# Mutating a nanobody against S-adenosylmethionine tRNA ribosyltransferase

The target was S-adenosylmethionine tRNA ribosyltransferase from Rhodospirillales, possibly a single domain of it. Its site comprised a helix near the N-terminus and neighboring helical and loop residues.

Target: MTSDPAEKAILSQLAAAGAHKSICPTEAARALAGNPPGDKWRASLSPIRLAAQRLAKAGRIEILRKGKPVALEDARGVIRLRLPISE

Starting nanobody: QVKLQESGGGLVQPGESLTLSCAVSVRDFSKYVLGWYRQAPGKQREMVASITDDGNLRYLDSVKGRFTVSRDNTKNTVKLQMNSLKPEDTAIYYCNAVRVLRTGISRYWGQGTQVTVSS

Modelled complex:
Amino acid sequence: MTSDPAEKAILSQLAAAGAHKSICPTEAARALAGNPPGDKWRASLSPIRLAAQRLAKAGRIEILRKGKPVALEDARGVIRLRLPISE
Amino acid sequence: QVKLQESGGGLVQPGESLTLSCAVSVRDFSKYVLGWYRQAPGKQREMVASITDDGNLRYLDSVKGRFTVSRDNTKNTVKLQMNSLKPEDTAIYYCNAVRVLRTGISRYWGQGTQVTVSS
Repeated sequence: MTSDPAEKAILSQLAAAGAHKSICPTEAARALAGNPPGDKWRASLSPIRLAAQRLAKAGRIEILRKGKPVALEDARGVIRLRLPISE
Repeated sequence: QVKLQESGGGLVQPGESLTLSCAVSVRDFSKYVLGWYRQAPGKQREMVASITDDGNLRYLDSVKGRFTVSRDNTKNTVKLQMNSLKPEDTAIYYCNAVRVLRTGISRYWGQGTQVTVSS
């Protein structure tokens, strides 16, 4: 699971963004694709979105819509990703 | 025990440059996400620059083009080159190291180094 490049890209980008910051899937997709010129990162969006669902199911991240955490069944459309906020 | 030691802070005039350095005492340095944060009086700590284990860079918008983060995996150091310093860059600068593991994320901080840019 942690050896999955898409999951690693998400977690590394969240770690790099800073505490309590969210990222968009595009940021992780660009990193997974090796920060290519142009739009070649788009091929990485599907693996990134699938990895985000796996990480959220495992409690490693939260998926946000309109700034609020949502359940996996509601994680559609425009989303952002964030490390879980600890109590 | 993970230890981070910052150096290179000081008092400078506007427009001058400083280089911050951080020695990171860890076994698998190349696997860490490294960064620099700063905290000015009365403000929350904010990310200034970061560099992932595969070299991906991120910068605070107000420092883009002026600051450069780099890492040396043979010396276990991360550096922040700060050019064109402004009074609003005055803060305590903290080195940060993050290890991403299957079971969690561990985040470690240095003690900080003061950077003061005279007004």

Numbering runs sequentially along each chain, without antibody conventions. All structures and binding changes were computed, and none was confirmed experimentally.

Initially, binder Val33, Val98 and Val100 lay against a helical patch formed by target Leu11, Ser12, Ala15 and Ala16. CDR2 supplied polar contacts, and the CDR3 backbone hydrogen-bonded to target Arg60. Each trial mutated the best design so far, called the incumbent.

## Trial 1: R107W

The prediction for R107W was better binding. In CDR3, Arg107 had hydrogen-bonded to the backbone of target Ala15, whereas tryptophan packed against Ala15, Gly18 and Ala19. Binder Tyr37 lost its contact with Gly18. Such small residues leave room for a broad ring, which probably explained the gain. The mutant became the incumbent.

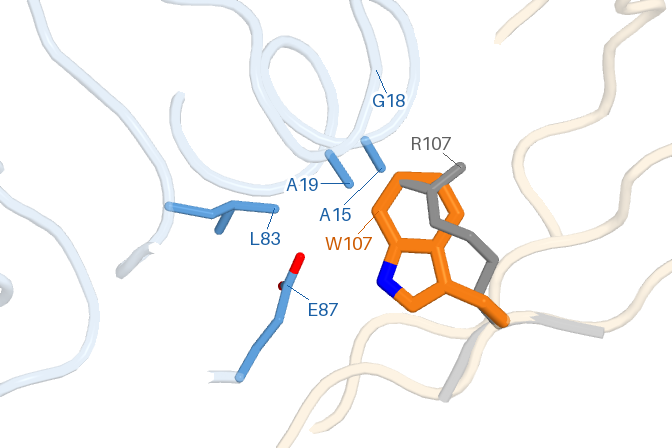
R107W near target Ala15, Gly18 and Ala19, with the old side chain gray, the new one orange and target residues blue. The close-ups each come from a single predicted structure, whose polar contacts are dashed; some don't hold up in repeat predictions, and the text doesn't count them.

## Trial 2: N56H, L101Q, G104L

This mutant was expected to bind far less avidly than the incumbent. In CDR2, Asn56 had hydrogen-bonded to target Gln13 and Asn35. In CDR3, the Leu101 backbone had bonded to target Arg60, which Gly104 grazed. No reliable binding arrangement emerged, and no single mutation could be blamed.

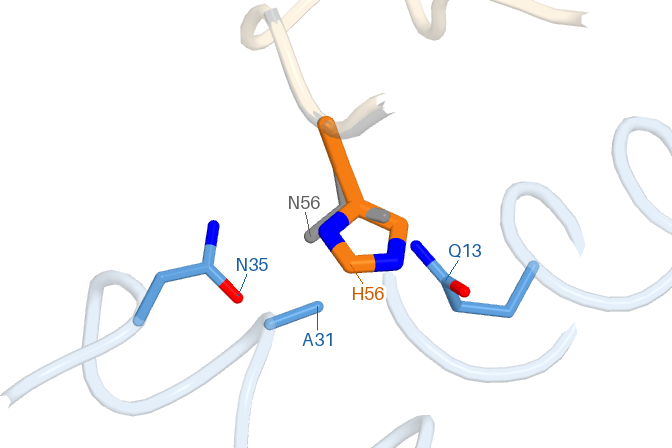
N56H overlaid on the earlier pose, near target Gln13, Ala31 and Asn35.

## Trial 3: N56T, R102N

With N56T and R102N, predicted affinity diminished. Thr56 only brushed target Gln13 and Asn35, perhaps lacking the reach of asparagine's amide. In CDR3, Asn102 kept the backbone bond to target Arg60 but packed against Thr2 instead of Met1. Binder Asp54 also lost a salt bridge to target Lys8.

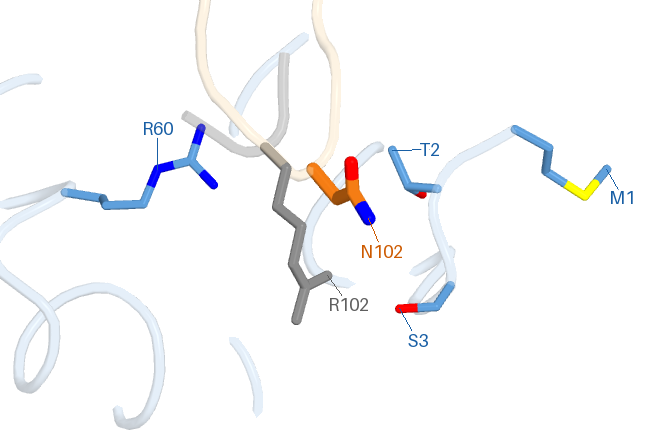
R102N near target Met1, Thr2 and Arg60.

## Trial 4: I105M

Relative to the incumbent, I105M seemed to disfavor the modelled complex. Ile105 in CDR3 had packed against target Leu83, and methionine reached Leu11 and Ala15 as well. The wider contact did not explain the loss, and the mutation was set aside.

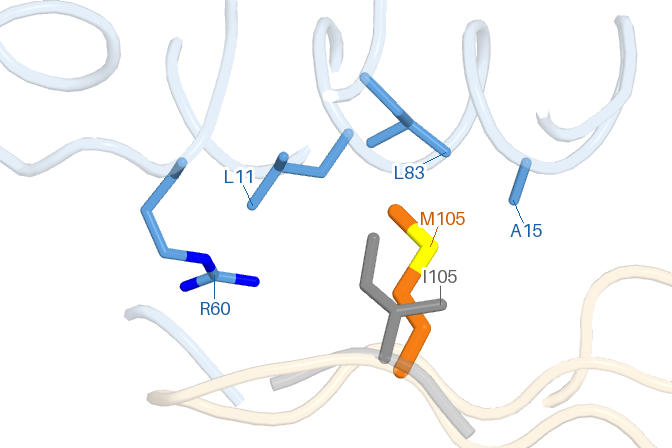
I105M near target Leu11, Ala15 and Leu83.

## Trial 5: N56H, L101S

For N56H with L101S, the forecast was far worse binding. No dependable pose remained to show Asn56's former bonds to target Gln13 and Asn35, or Leu101's to Arg60. Histidine recurred from trial 2, suggesting a poor fit for its ring, but position 101 had changed both times too.

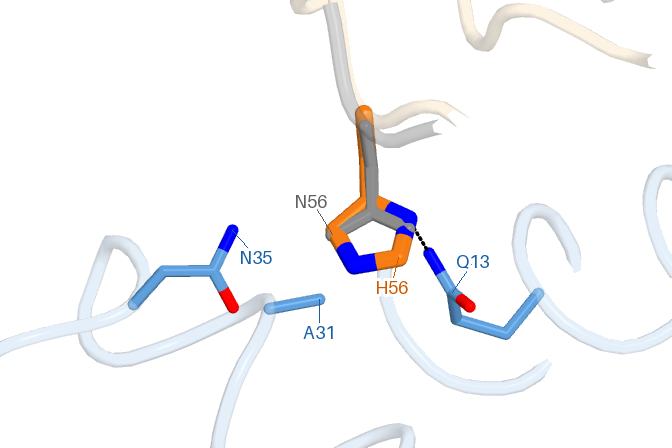
N56H near target Gln13, Ala31 and Asn35.

## Trial 6: R58S, V100S, L101N

This variant was predicted to bind much less avidly than the incumbent. Arg58 in CDR2 had hydrogen-bonded to target Gln13, packed against Ala17 and formed a salt bridge with Glu27. Val100 had rested on target Leu11, and Leu101 had bonded to Arg60.

The nanobody now sat differently. Ser58 and Asn101 found no lasting partners, while Ser100 skimmed target Trp41, Arg42 and Leu45. Removing charged and hydrophobic anchors together plausibly dislodged it.

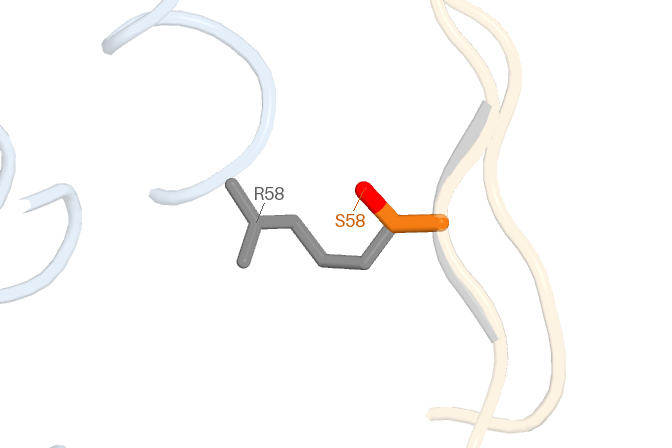
R58S with the old binder overlaid on the new pose and no target residue close enough to draw.

## Trial 7: N56S, W107R

Computed affinity fell with N56S and W107R. Ser56 kept the hydrogen bond to target Gln13 but not that to Asn35. Arg107 regained its bond to the Ala15 backbone at the expense of tryptophan's packing, and binder Asp54 lost its salt bridge to target Lys8. The result agreed with trial 1, though serine may have contributed.

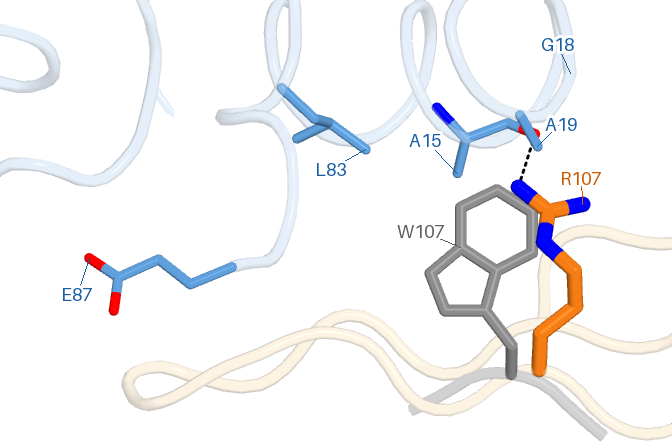
W107R near target Ala15, Gly18 and Ala19.

## Trial 8: V100T

V100T appeared strongly to disfavor complex formation in the prediction. Val100 had packed against target Leu11, and the mutant could not be placed with confidence. Threonine is nearly valine's shape, with a hydroxyl replacing a methyl, so the likely cost was polarity at a hydrophobic contact.

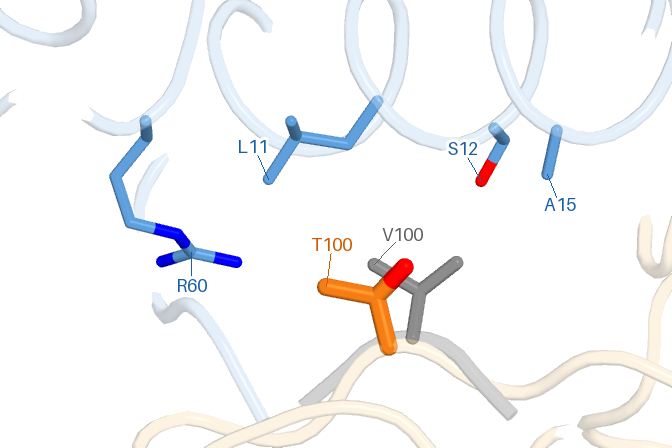
V100T overlaid on the earlier pose, near target Leu11, Ser12 and Ala15.

## Trial 9: V33A, L101E, R102Y

These mutations were predicted to make binding far worse. Val33 in CDR1 had covered target Ser12, Ala15 and Ala16. Leu101 and Arg102 had made backbone bonds to target Arg60, with Arg102 also against Met1. Alanine may have left a gap over the helix, but no credible pose was available to test that inference.

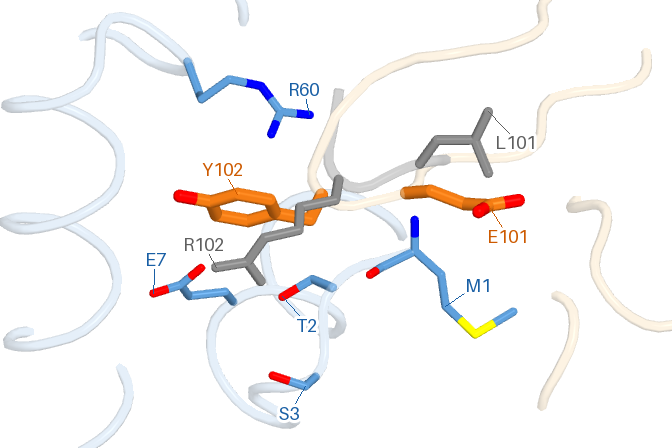
R102Y and L101E overlaid on the earlier pose, near target Met1, Thr2 and Arg60.

## Trial 10: R102E, I105M, S106L

This mutant was expected to bind more avidly than the incumbent. Glu102 preserved arginine's packing on target Met1 and backbone bond to Arg60. Met105 again extended from Leu83 to Leu11 and Ala15, while Leu106, like serine, made no persistent contact. Binder Gly104 gained a backbone bond to target Arg60.

Reversing the charge near Arg60 may have helped, although no salt bridge appeared there. Since I105M alone had been unfavorable, the gain evidently depended on one or both companions. All three were carried forward.

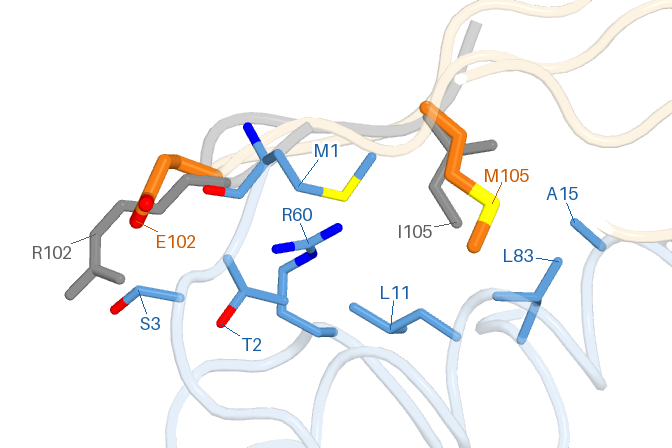
R102E and I105M near target Met1, Leu11, Ala15, Arg60 and Leu83.

## Trial 11: K31M, D54G

Predicted affinity improved with K31M and D54G. In CDR1, Lys31 had grazed target Met1, and methionine grazed Lys8 instead. In CDR2, Asp54 by now only brushed target Lys8, and glycine made no stable contact. Meanwhile, binder Asp53 gained a hydrogen bond to target Ser12, and Asn56 gained one to Gln13. The benefit may therefore have been indirect, with CDR2 settling against the helix. Both mutations entered the incumbent.

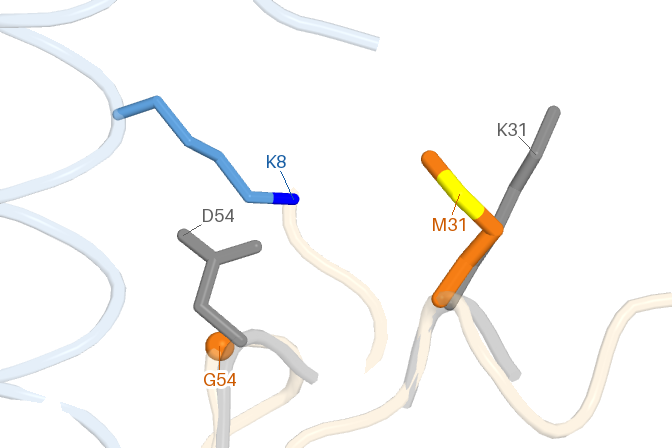
K31M and D54G near target Lys8.

## Trial 12: T52I, V100R, W107F

Relative to the incumbent, this combination seemed to disfavor the computed complex sharply. Thr52 in CDR2 had lightly touched target Ser12, Gln13 and Ala16. Val100 had packed against Lys8 and Leu11, and Trp107 against Ala15, Gly18 and Ala19. No trustworthy pose resulted. A bulky cation beside target Lys8 was one plausible cause, though not isolated.

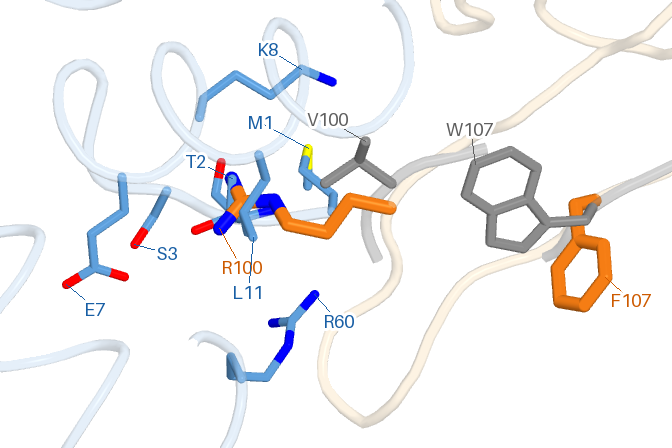
W107F and V100R overlaid on the earlier pose, with target Lys8, Leu11 and Arg60.

## Trial 13: T52L, E102L

The computed verdict on T52L with E102L was far worse binding. Leu52 packed against target Ser12 and Ala16, and binder Arg58 gained contact with Ala16. Leu102 retained glutamate's contacts with target Met1, Thr2 and Arg60. However, binder Asp53 lost its bonds to target Lys8 and Ser12, and Asn56 left Ala31. Added bulk may have displaced CDR2, though losing glutamate's charge could also have mattered.

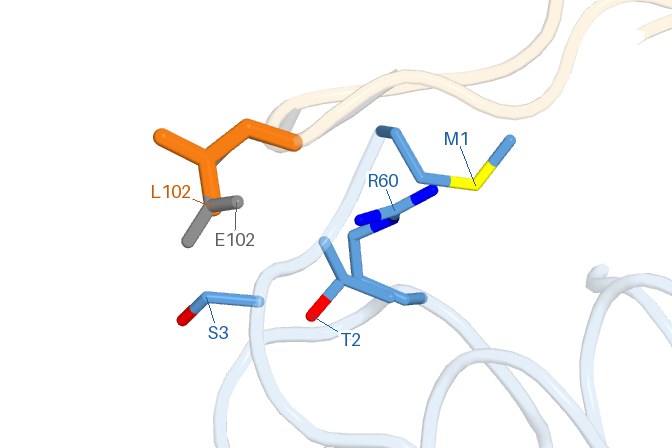
E102L near target Met1, Thr2 and Arg60.

## Trial 14: N56T, V100M

This mutant was predicted to bind less avidly than the incumbent. Thr56 kept the hydrogen bond to target Asn35 but lost Gln13 and Ala31. Met100 added target Met1 and Ser12 to valine's contacts with Lys8 and Leu11. The extra packing either failed to offset the CDR2 losses or was itself unhelpful.

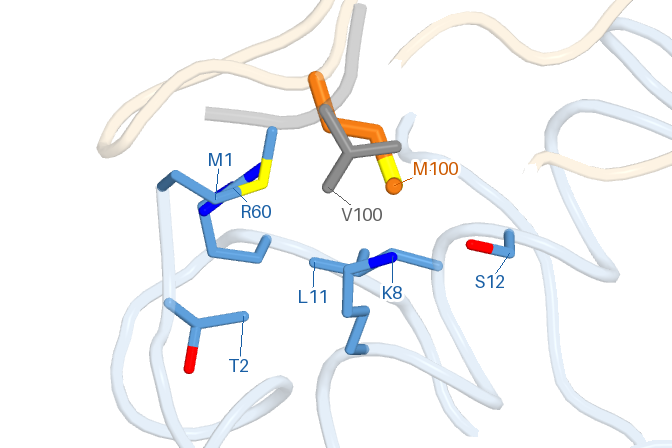
V100M near target Met1, Lys8, Leu11 and Ser12.

## Trial 15: S50M, L101E, G104A

Modelled affinity was roughly retained with S50M, L101E and G104A. Met50 in CDR2 still packed against target Ala16 but lacked serine's hydrogen bond to its backbone, and binder Trp107 lost contact with target Gly18. Glu101 and Ala104 kept their bonds to target Arg60, presumably because these used only the binder's backbone. The incumbent stayed.

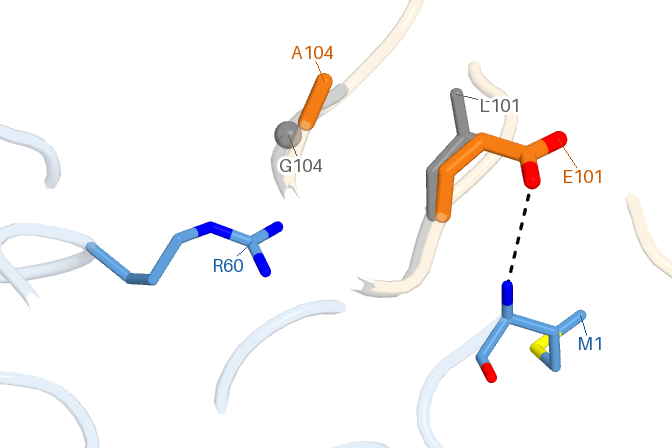
L101E and G104A near target Met1 and Arg60.

## Trial 16: V33F, V100T, G104Q

These mutations seemed greatly to disfavor the predicted complex. They altered Val33 over target Ser12, Ala15 and Ala16, Val100 against Lys8 and Leu11, and Gly104 beside Arg60. The binding arrangement became uncertain. V100T alone had done the same earlier, so the other mutations could not be judged.

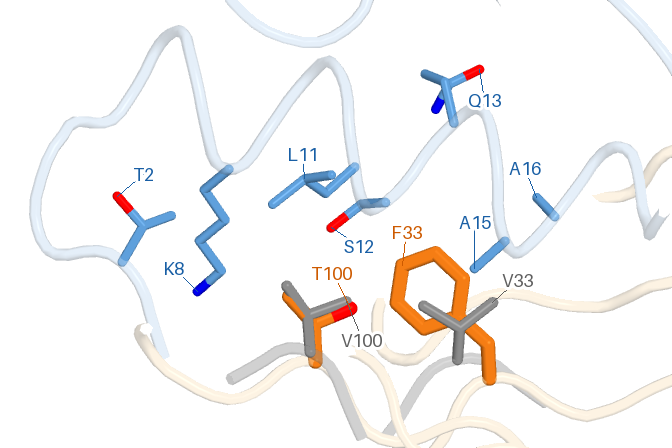
V33F and V100T overlaid on the earlier pose, near target Leu11, Ser12, Ala15 and Ala16.

## What the target wanted from a binder

The best design came from trial 11 and carried K31M, D54G, R102E, I105M, S106L and R107W. It had a confidently modelled interface and was predicted to bind far better than the start.

Final nanobody: QVKLQESGGGLVQPGESLTLSCAVSVRDFSMYVLGWYRQAPGKQREMVASITDGGNLRYLDSVKGRFTVSRDNTKNTVKLQMNSLKPEDTAIYYCNAVRVLETGMLWYWGQGTQVTVSS

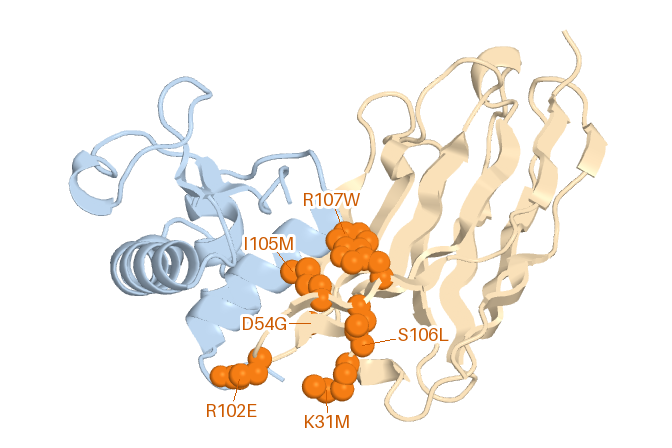
The final complex, with the target pale blue, the binder pale orange and side chains that differ from the start as orange spheres.

The predictions favored tryptophan at binder position 107, over target Ala15, Gly18 and Ala19, and nonpolar valine at 100, against Leu11. Each was supported by a single mutation. Val33 and Val98 added compact packing on the helix, although their individual contributions were not isolated.

In CDR2, the favored designs kept Asp53 for target Lys8 and Ser12, the Asn56 amide for Gln13 and Asn35, and Arg58 for Glu27. CDR3 held target Arg60 through the backbone at 101, 102 and 104, with some freedom of side chain. Glu102, Met105 and Leu106 were favored as a set, as were Met31 and Gly54.

The predictions argued against polarity at 100 and, less directly, against bulk at 52 or replacing Val33, Asn56 or Arg58. Wider contact alone did not ensure better predicted binding.